# Mutating a nanobody against a type III secretion protein

Target, a type III secretion protein from Pseudomonadota (possibly one domain): MRRVFNVIDRGIANSPTNTETAPDNSIEAIQGTWAQALRCDFGRTRDAMLCRLAETTQELAHQYPNDAKVLLWNGIVLTGYAKSLGGLCALQFQAHAKASLERAIALAPNDGAAYLYLGLLYDHSPAAPYGFGDENIARSLLEQGLKLTLNSAEQLRRA

Starting nanobody, numbered sequentially along its chain: QVQLQESGGGLVQAGGSLRLSCAASRSDGYIAKMNWYRQPPGMQRELVATISFVGRTNYADSVKGRFTISRDRARNTVYLQMNSLKPEDTGVYYCNAIEYILYSRESYNYWGQGTQVTVSS

Folding the sequences together gives this model.
Amino acid sequence: MRRVFNVIDRGIANSPTNTETAPDNSIEAIQGTWAQALRCDFGRTRDAMLCRLAETTQELAHQYPNDAKVLLWNGIVLTGYAKSLGGLCALQFQAHAKASLERAIALAPNDGAAYLYLGLLYDHSPAAPYGFGDENIARSLLEQGLKLTLNSAEQLRRA
Amino acid sequence: QVQLQESGGGLVQAGGSLRLSCAASRSDGYIAKMNWYRQPPGMQRELVATISFVGRTNYADSVKGRFTISRDRARNTVYLQMNSLKPEDTGVYYCNAIEYILYSRESYNYWGQGTQVTVSS
């Protein structure tokens, strides 16, 4: 079989800009739709909302690869979508959620939310070799995320 | 790198059906979209159908209701079911994959070699 080696698609999107962020209304729309999905009973309507939301957050994460909030929400949404799929299909989306949350932590290491969601993902994913699940890593991430969240709440009380 | 191999083309009478397959060589990349394009004789290549990573589909107006794109994730294969074929559907059909690069706006664009579809009247 002959290998076909295509030219990399190049444009303004080729250059990662270190400060470019998504419009605020994009994040608000994701948050609103996520909240609506959580209020739905499990079923086709909820799954369709999660599917559309996952496509949206993946495109935003590609467009804004250094926006920690986008990467956080991509991770949250992909985790939820993976749960709606279940089984072996979920593994692919869990892997993408993990990468997105790890990047969010790298960009915003004092935001506890990404640690909490990554910890939940380690707890939920199957253990090797099928997934990356690990209850010790999950516990460490959840403890760190709770610690960072409590620090933020304590700082607000002192203000 | 992703290698794409199309199959399933051939000669068919108008009103007939064909199913094209596109096998991808790798399952671990982020293939954000898989597309079918076609190039009619003497014309430019045109988009026919798209399936996204999450499974959302889109179709050119000229094929809506007649063509269906689908995916087998386990076999890393995308299909184009073509029903009610017309002579105007004649052309070379190409599989195309768009891979998003992790942590980057960059993407790779992969093409198969094409498979001939000929619809006779």
């Amino acid at each position: 079989m002959r290998r076909v080696f295509n030219v990399i698609d190049r444009g303004i999107a080729n250059s990662p800009t270190n400060t470019e962020t998504a419009p605020d209304n994009s994040i608000e729309a994701i948050q609103g739709t996520w909240a609506q999905a959580l209020r739905c009973d499990f079923g086709r309507t909820r799954d369709a909302m999660l599917c559309r939301l996952a496509e949206t957050t993946q495109e935003l994460a590609h467009q804004y690869p250094n926006d920690a909030k986008v990467l956080l929400w991509n991770g949250i949404v992909l985790t939820g979508y993976a749960k709606s799929l279940g089984g072996l299909c979920a593994l692919q989306f869990q892997a993408h959620a993990k990468a997105s949350l790890e990047r969010a932590i790298a960009l915003a290491p004092n935001d506890g939310a990404a640690y909490l969601y990554l910890g939940l993902l380690y707890d939920h994913s199957p253990a090797a070799p099928y997934g990356f699940g690990d209850e010790n890593i999950a516990r460490s991430l959840l403890e760190q995320g709770l610690k960072l969240t409590l620090n933020s709440a304590e700082q607000l009380r002192r203000a | 790198q992703v290698q794409l191999q199309e199959s399933g083309g051939g000669l068919v009478q108008a009103g007939g059906s064909l199913r094209l397959s596109c096998a991808a060589s790798r399952s671990d990349g982020y293939i954000a979209k898989m597309n079918w394009y076609r190039q009619p004789p003497g014309m430019q290549r045109e988009l026919v159908a798209t399936i996204s990573f999450v499974g959302r589909t889109n179709y050119a107006d000229s094929v809506k209701g007649r063509f269906t794109i689908s995916r087998d994730r386990a076999r890393n294969t995308v299909y184009l079911q073509m029903n009610s074929l017309k002579p105007e559907d004649t052309g070379v059909y190409y599989c195309n994959a768009i891979e998003y690069i992790l942590y980057s706006r960059e993407s790779y664009n992969y093409w198969g070699q094409g498979t001939q579809v000929t619809v006779s009247s």

All structures and binding effects were computed, and none was tested experimentally.

## Y100R + L102I

The first candidate changed Tyr100 and Leu102 in CDR3 of the starting nanobody, which had no reliable placement on the target. It was predicted to bind worse. Its placement was also uncertain, so contacts could not explain why.

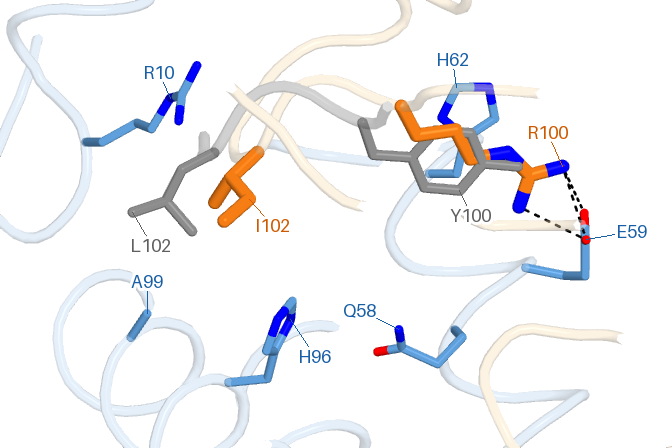
Y100R + L102I, with old side chains gray, new ones orange and target residues, including Glu59, His62 and Ala99, blue. Here and below, any dashes link polar atoms that lie close in one sampled model; some don't hold up in repeat predictions, and the text doesn't count them.

## Y103K + Y108V

Two CDR3 tyrosines without assignable partners became lysine and valine. The pair was predicted to be damaging, and no clear binding mode emerged.

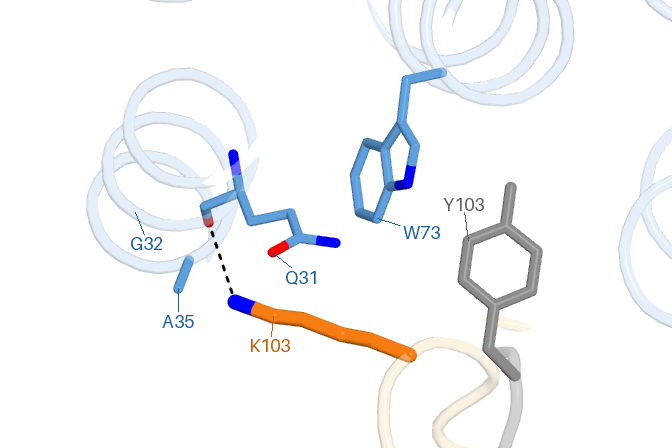
Y103K with target Gln31, Ala35 and Trp73.

## F53Y + R56Y + Y110N

Tyrosines replaced Phe53 and Arg56 in CDR2, and asparagine replaced Tyr110 in CDR3, none having defined contacts. Predicted binding worsened, with the complex still too uncertain to interpret.

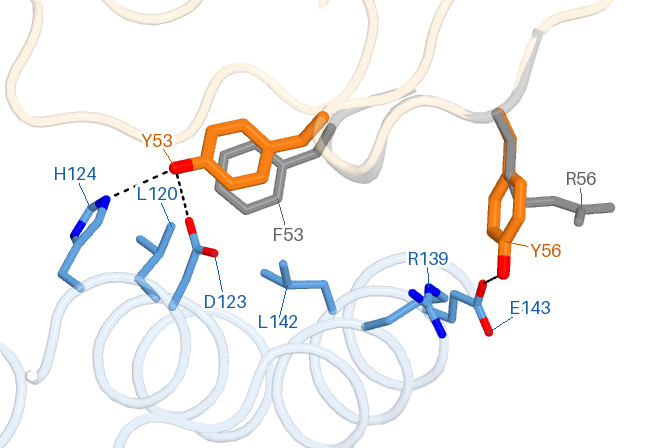
F53Y + R56Y with target Asp123, His124 and Arg139.

## V54I + Y103D + N109G

This candidate enlarged Val54 in CDR2 and, in CDR3, made Tyr103 acidic and reduced Asn109 to glycine. It was predicted to bind worse, again without a dependable interface.

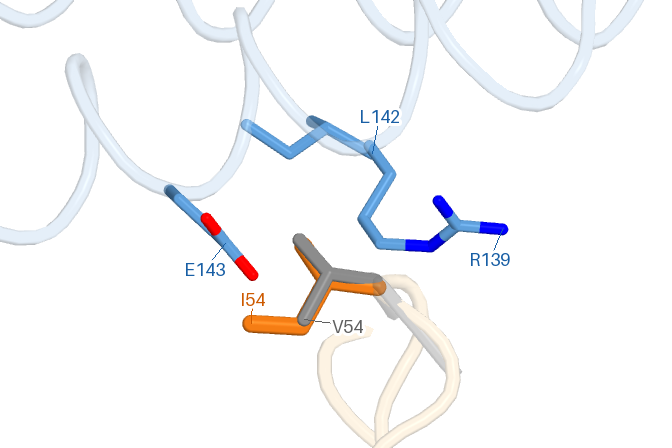
V54I with target Arg139, Leu142 and Glu143.

## Y30R + N109S

Tyr30 in CDR1 became arginine and Asn109 in CDR3 became serine, neither having known partners. The mutations were predicted to be damaging, for no visible structural reason. The starting nanobody remained the working design.

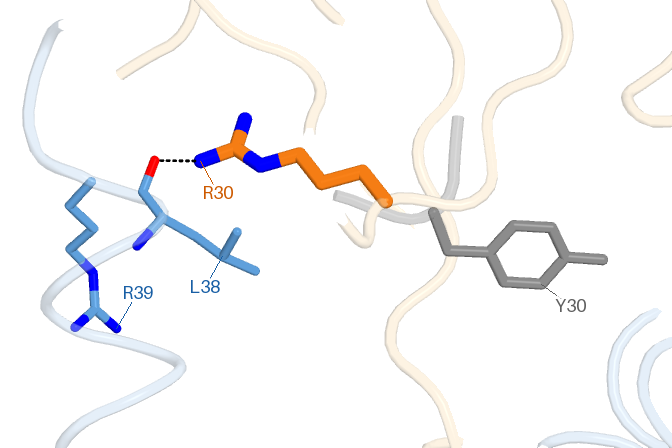
Y30R with target Leu38 and Arg39.

## F53N + Y103G

Two aromatics without established contacts, Phe53 in CDR2 and Tyr103 in CDR3, gave way to smaller residues. The candidate was predicted to bind far better and became the working design.

The nanobody now sat in a defined position against the target's helices. Asn53 hydrogen-bonded to target Gln58 and rested against target Phe93, while Gly103 only grazed target Pro65, Asn66 and Arg103. The amide may have supplied a polar partner that phenylalanine could not, and glycine may have relieved crowding or let CDR3 turn. Neither mutation was tested alone.

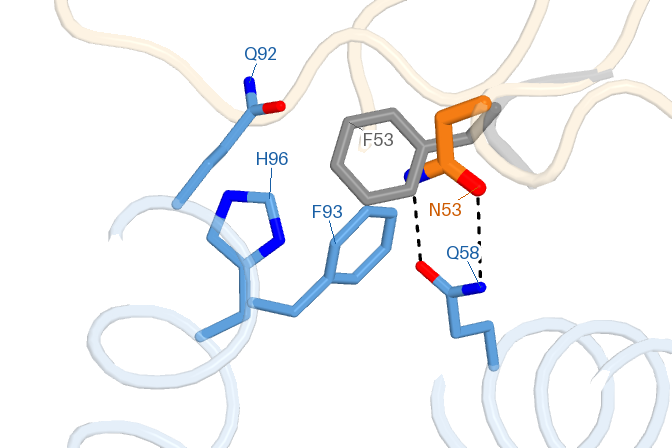
F53N with target Gln58, Phe93 and His96.

## D28I + R56L + Y100R

Asp28 in CDR1 had no consistent partner. Arg56 in CDR2 lay against target Cys51, Arg52 and Glu55, forming a salt bridge with the glutamate but approaching the arginine's like charge. Tyr100 in CDR3 hydrogen-bonded to target Glu59 and touched target His62. Replacing all three was predicted to be advantageous, and the mutations were carried forward.

Leu56 kept the same three neighbors, Arg100 formed a salt bridge with target Glu59 while still touching target His62, and Ile28 stayed unengaged. Packing without repulsion at 56 and charge pairing at 100 were both plausible contributors.

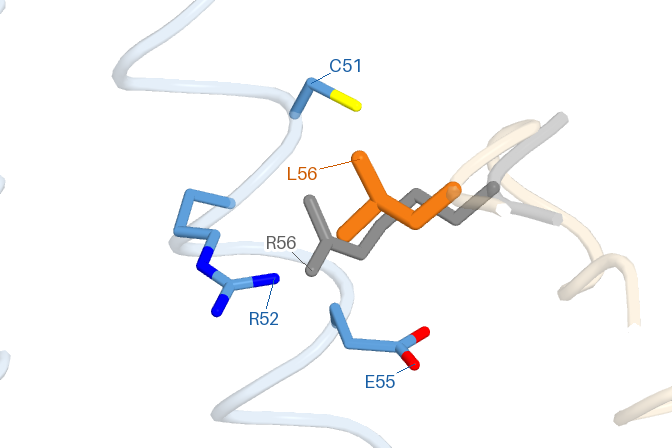
R56L with target Cys51, Arg52 and Glu55.

## G29T + L102F

The backbone of Gly29 in CDR1 hydrogen-bonded to target His96, and Leu102 in CDR3 leaned on target Ala99 and Arg103. With threonine and phenylalanine there, the candidate was predicted to bind better and took over as the working design.

Thr29 traded the hydrogen bond for packing against target Cys89, Gln92 and Phe93, and Phe102 added target Ser100 to leucine's partners. Binder Tyr30 gained contact with target Leu78 and Phe93, while Arg100 lay against target Glu59 without its salt bridge. Broader packing probably outweighed the lost polar bonds.

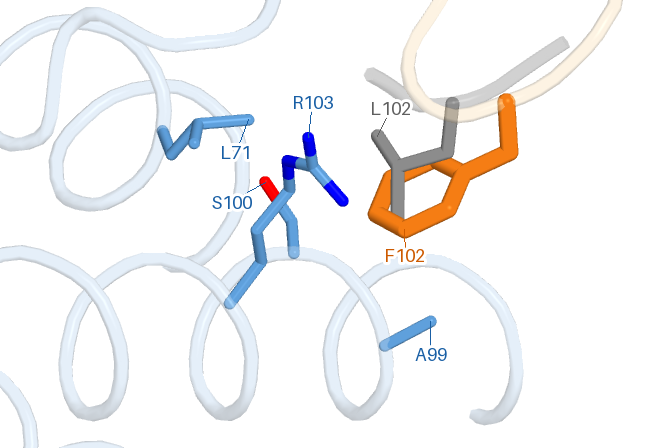
L102F with target Ala99, Ser100 and Arg103.

## R100K + S107Y

In CDR3, Arg100 rested on target Glu59 and His62, and Ser107 hydrogen-bonded to that histidine. Substituting lysine and tyrosine was predicted to be severely damaging. The nanobody lost its defined placement, perhaps because lysine lacked arginine's flat guanidinium group or tyrosine was too large for serine's site.

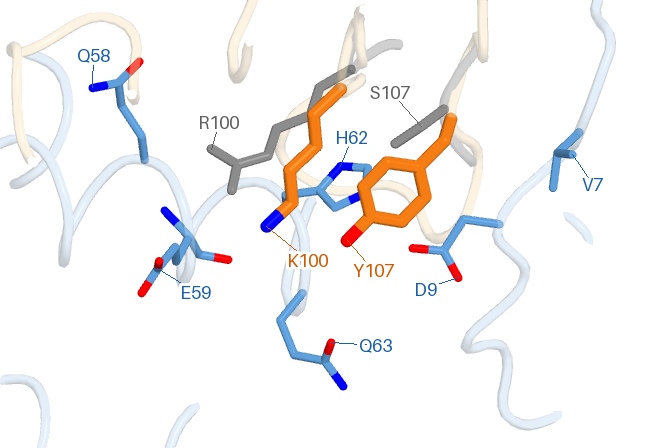
R100K + S107Y with target Glu59, His62 and Gln63.

## V54L + G103P

Val54 in CDR2 nestled among target Cys51, Glu55, Tyr81 and Phe93, its backbone hydrogen-bonding to the tyrosine. Gly103 brushed target Pro65 and Arg103. The leucine and proline candidate was predicted to bind far worse and could not be placed reliably. Leucine may have overfilled a snug site, or proline may have restricted the CDR3 backbone.

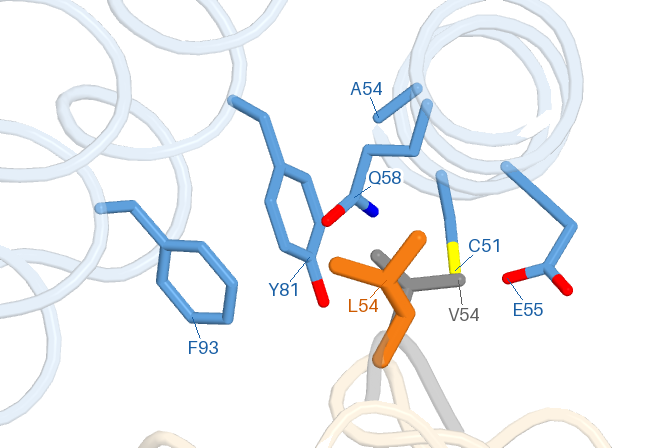
V54L with target Cys51, Glu55, Tyr81 and Phe93.

## S104R + S107E

Charged residues replaced two CDR3 serines that hydrogen-bonded to target His62, Ser104 through its backbone. Predicted binding was much worse. Both new residues scarcely reached the histidine, and the nanobody shifted, separating Thr29 from target Cys89 and Tyr30 from target Gln58 and Leu78. The serines' bonds may therefore have helped position the wider interface.

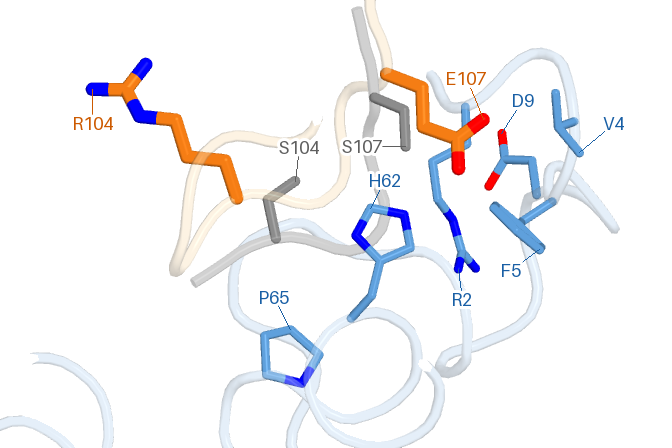
S104R + S107E with target Asp9, His62 and Pro65.

## S107W + N109M

Ser107, bonded to target His62, became tryptophan, and Asn109, lightly touching target Val7, became methionine. This was predicted to be highly damaging, leaving no trustworthy binding mode. Like the other replacements of Ser107, it suggested a need for a small polar residue, though each came with a second mutation.

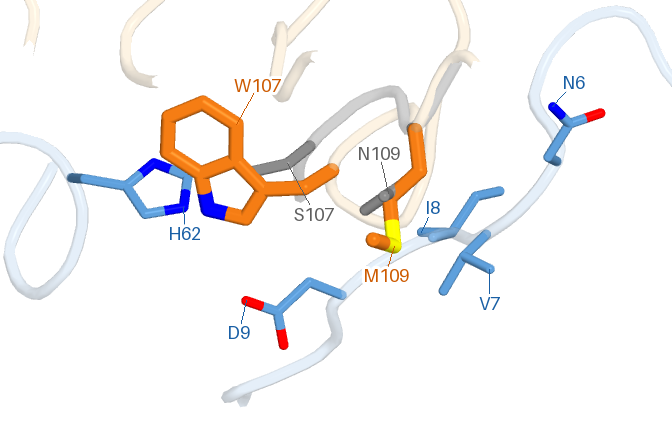
S107W + N109M with target Val7, Asp9 and His62.

## G103L + Y108E

Gly103 skimmed target Pro65 and Arg103, while Tyr108 had no persistent contact. With leucine and glutamate in these CDR3 positions, the nanobody was predicted to bind far worse. Its placement became uncertain, and the sparse original contacts pointed more to altered loop shape than to lost interactions.

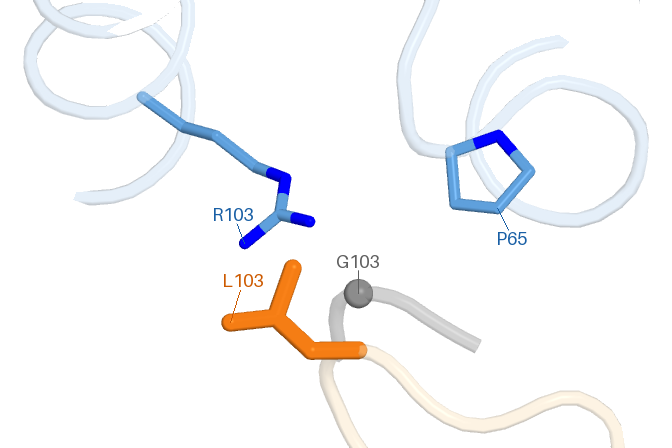
G103L with target Pro65 and Arg103.

## L56R + F102K

Positive charges replaced Leu56, which lay on target Cys51, Arg52 and Glu55, and Phe102, which covered target Ala99, Ser100 and Arg103. The pair was predicted to be strongly damaging.

In a shifted complex, Arg56 retained only target Cys51, and Lys102 formed a salt bridge with target Glu20 and a hydrogen bond to the backbone of target Gln63. CDR1 lost contacts with target Cys89 and Gln92. Both original sites contained a target arginine, so repulsion may have driven a move that the new bonds could not offset.

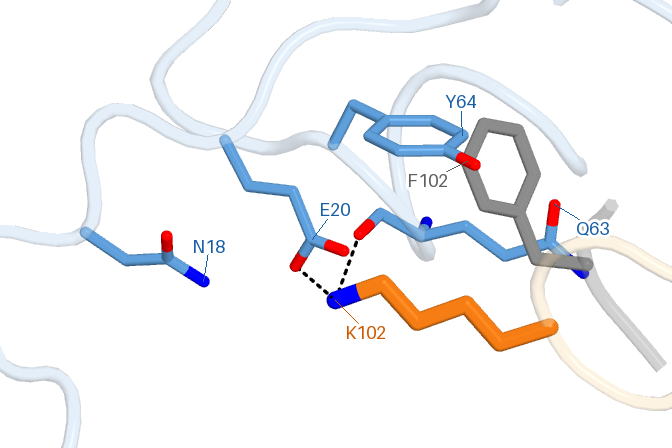
F102K with target Glu20, Gln63 and Tyr64.

## R100K + I101L

Conservative mutations altered Arg100, lying against target Glu59 and His62, and Ile101, just reaching that histidine. The candidate was predicted to bind much worse and had no clear placement. This second loss with Lys100 suggested that charge alone could not replace arginine, although R100K was never isolated.

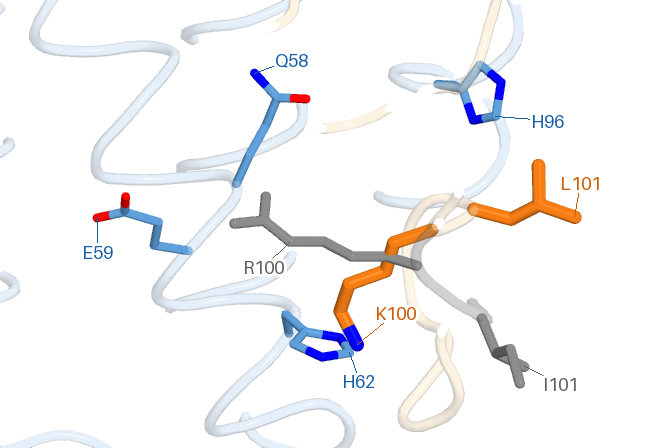
R100K + I101L with target Gln58, Glu59 and His62.

## T29N + F102Y + R105G

Thr29 touched target Cys89, Gln92 and Phe93, and Phe102 touched target Ala99, Ser100 and Arg103. Arg105 in CDR3 formed a salt bridge with target Glu20, contacted target Asn18 and hydrogen-bonded to target His62 and Gln63. Changing all three was predicted to be very damaging.

Asn29 contacted only target Gln92, adding a hydrogen bond. Tyr102 bonded to the backbone of target Ala99 but lost target Ser100. Gly105 kept just the backbone bond to target His62, while binder Ser104 lost its own. Removing the arginine side chain and thinning the packing probably both cost binding.

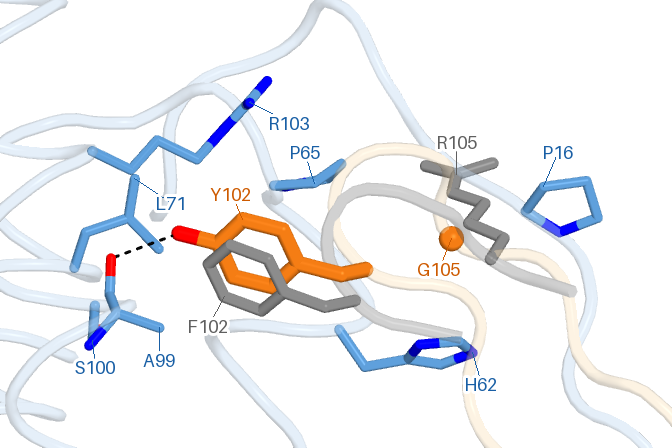
F102Y + R105G with target His62, Ala99 and Arg103.

## N53I + G103V + E106Y

Asn53 bonded to target Gln58 and touched target Phe93. Gly103 grazed target Pro65 and Arg103, as Glu106 did target Arg10 and His62. More hydrophobic replacements gave far worse predicted binding and no settled interface. Isoleucine could not reproduce the amide's hydrogen bond, and valine may have hindered the loop.

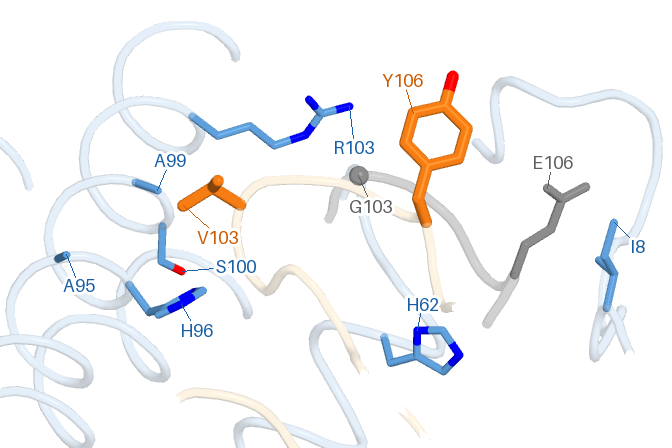
G103V + E106Y with target His62, Ala99 and Arg103.

## S27N + Y110W

Ser27 in CDR1 hydrogen-bonded to target Gln92, and Tyr110 in CDR3 rested on target Phe5. Enlarging both was predicted to be severely damaging. No dependable placement remained, suggesting that size mattered at one or both sites even with similar chemistry.

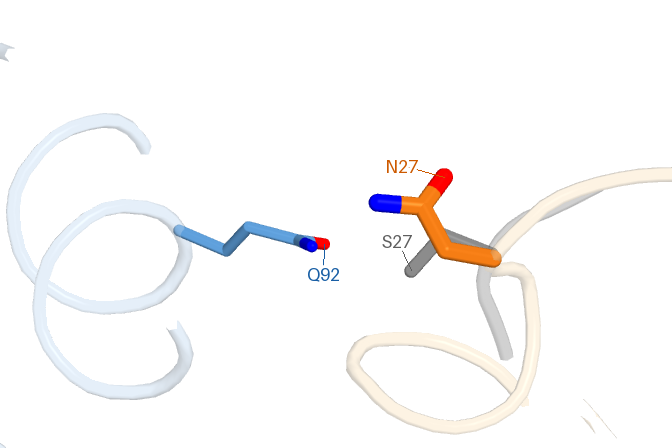
S27N with target Gln92.

## The final design and the target's preferences

The best design emerged with G29T + L102F and carried D28I + G29T + F53N + R56L + Y100R + L102F + Y103G. It was predicted to bind far better than the starting nanobody.

Final sequence: QVQLQESGGGLVQAGGSLRLSCAASRSITYIAKMNWYRQPPGMQRELVATISNVGLTNYADSVKGRFTISRDRARNTVYLQMNSLKPEDTGVYYCNAIERIFGSRESYNYWGQGTQVTVSS

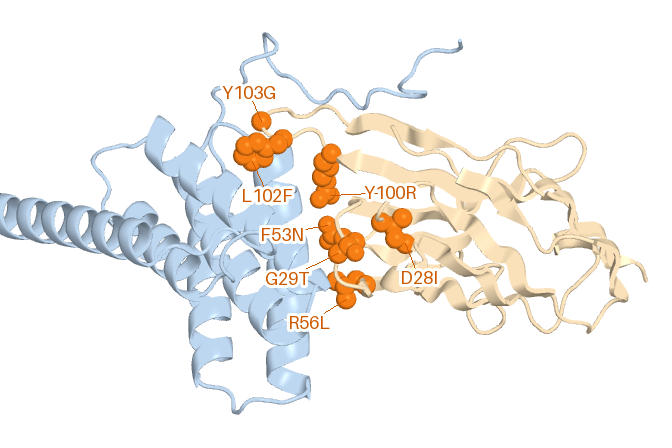
The final complex, with the target pale blue, the binder pale orange and mutated side chains as orange spheres.

Because mutations came in groups, preferences at single positions remained inferences. In CDR1 and CDR2, the predictions favored Thr29, Tyr30 and a compact Val54 packed around target Phe93, with a neutral Leu56 beside target Arg52. Small polar residues supplied hydrogen bonds: Ser27 to target Gln92, Ser52 to target Glu55 and Asn53 to target Gln58.

In CDR3, they favored arginines at 100 and 105 near target Glu59 and Glu20, phenylalanine at 102 against target Ala99, glycine at 103, and serines at 104 and 107 beside target His62. They disfavored combinations that put larger residues at 103 or 107, lysine at 100, bulky hydrophobic residues at 53, or positive charges at 56 and 102.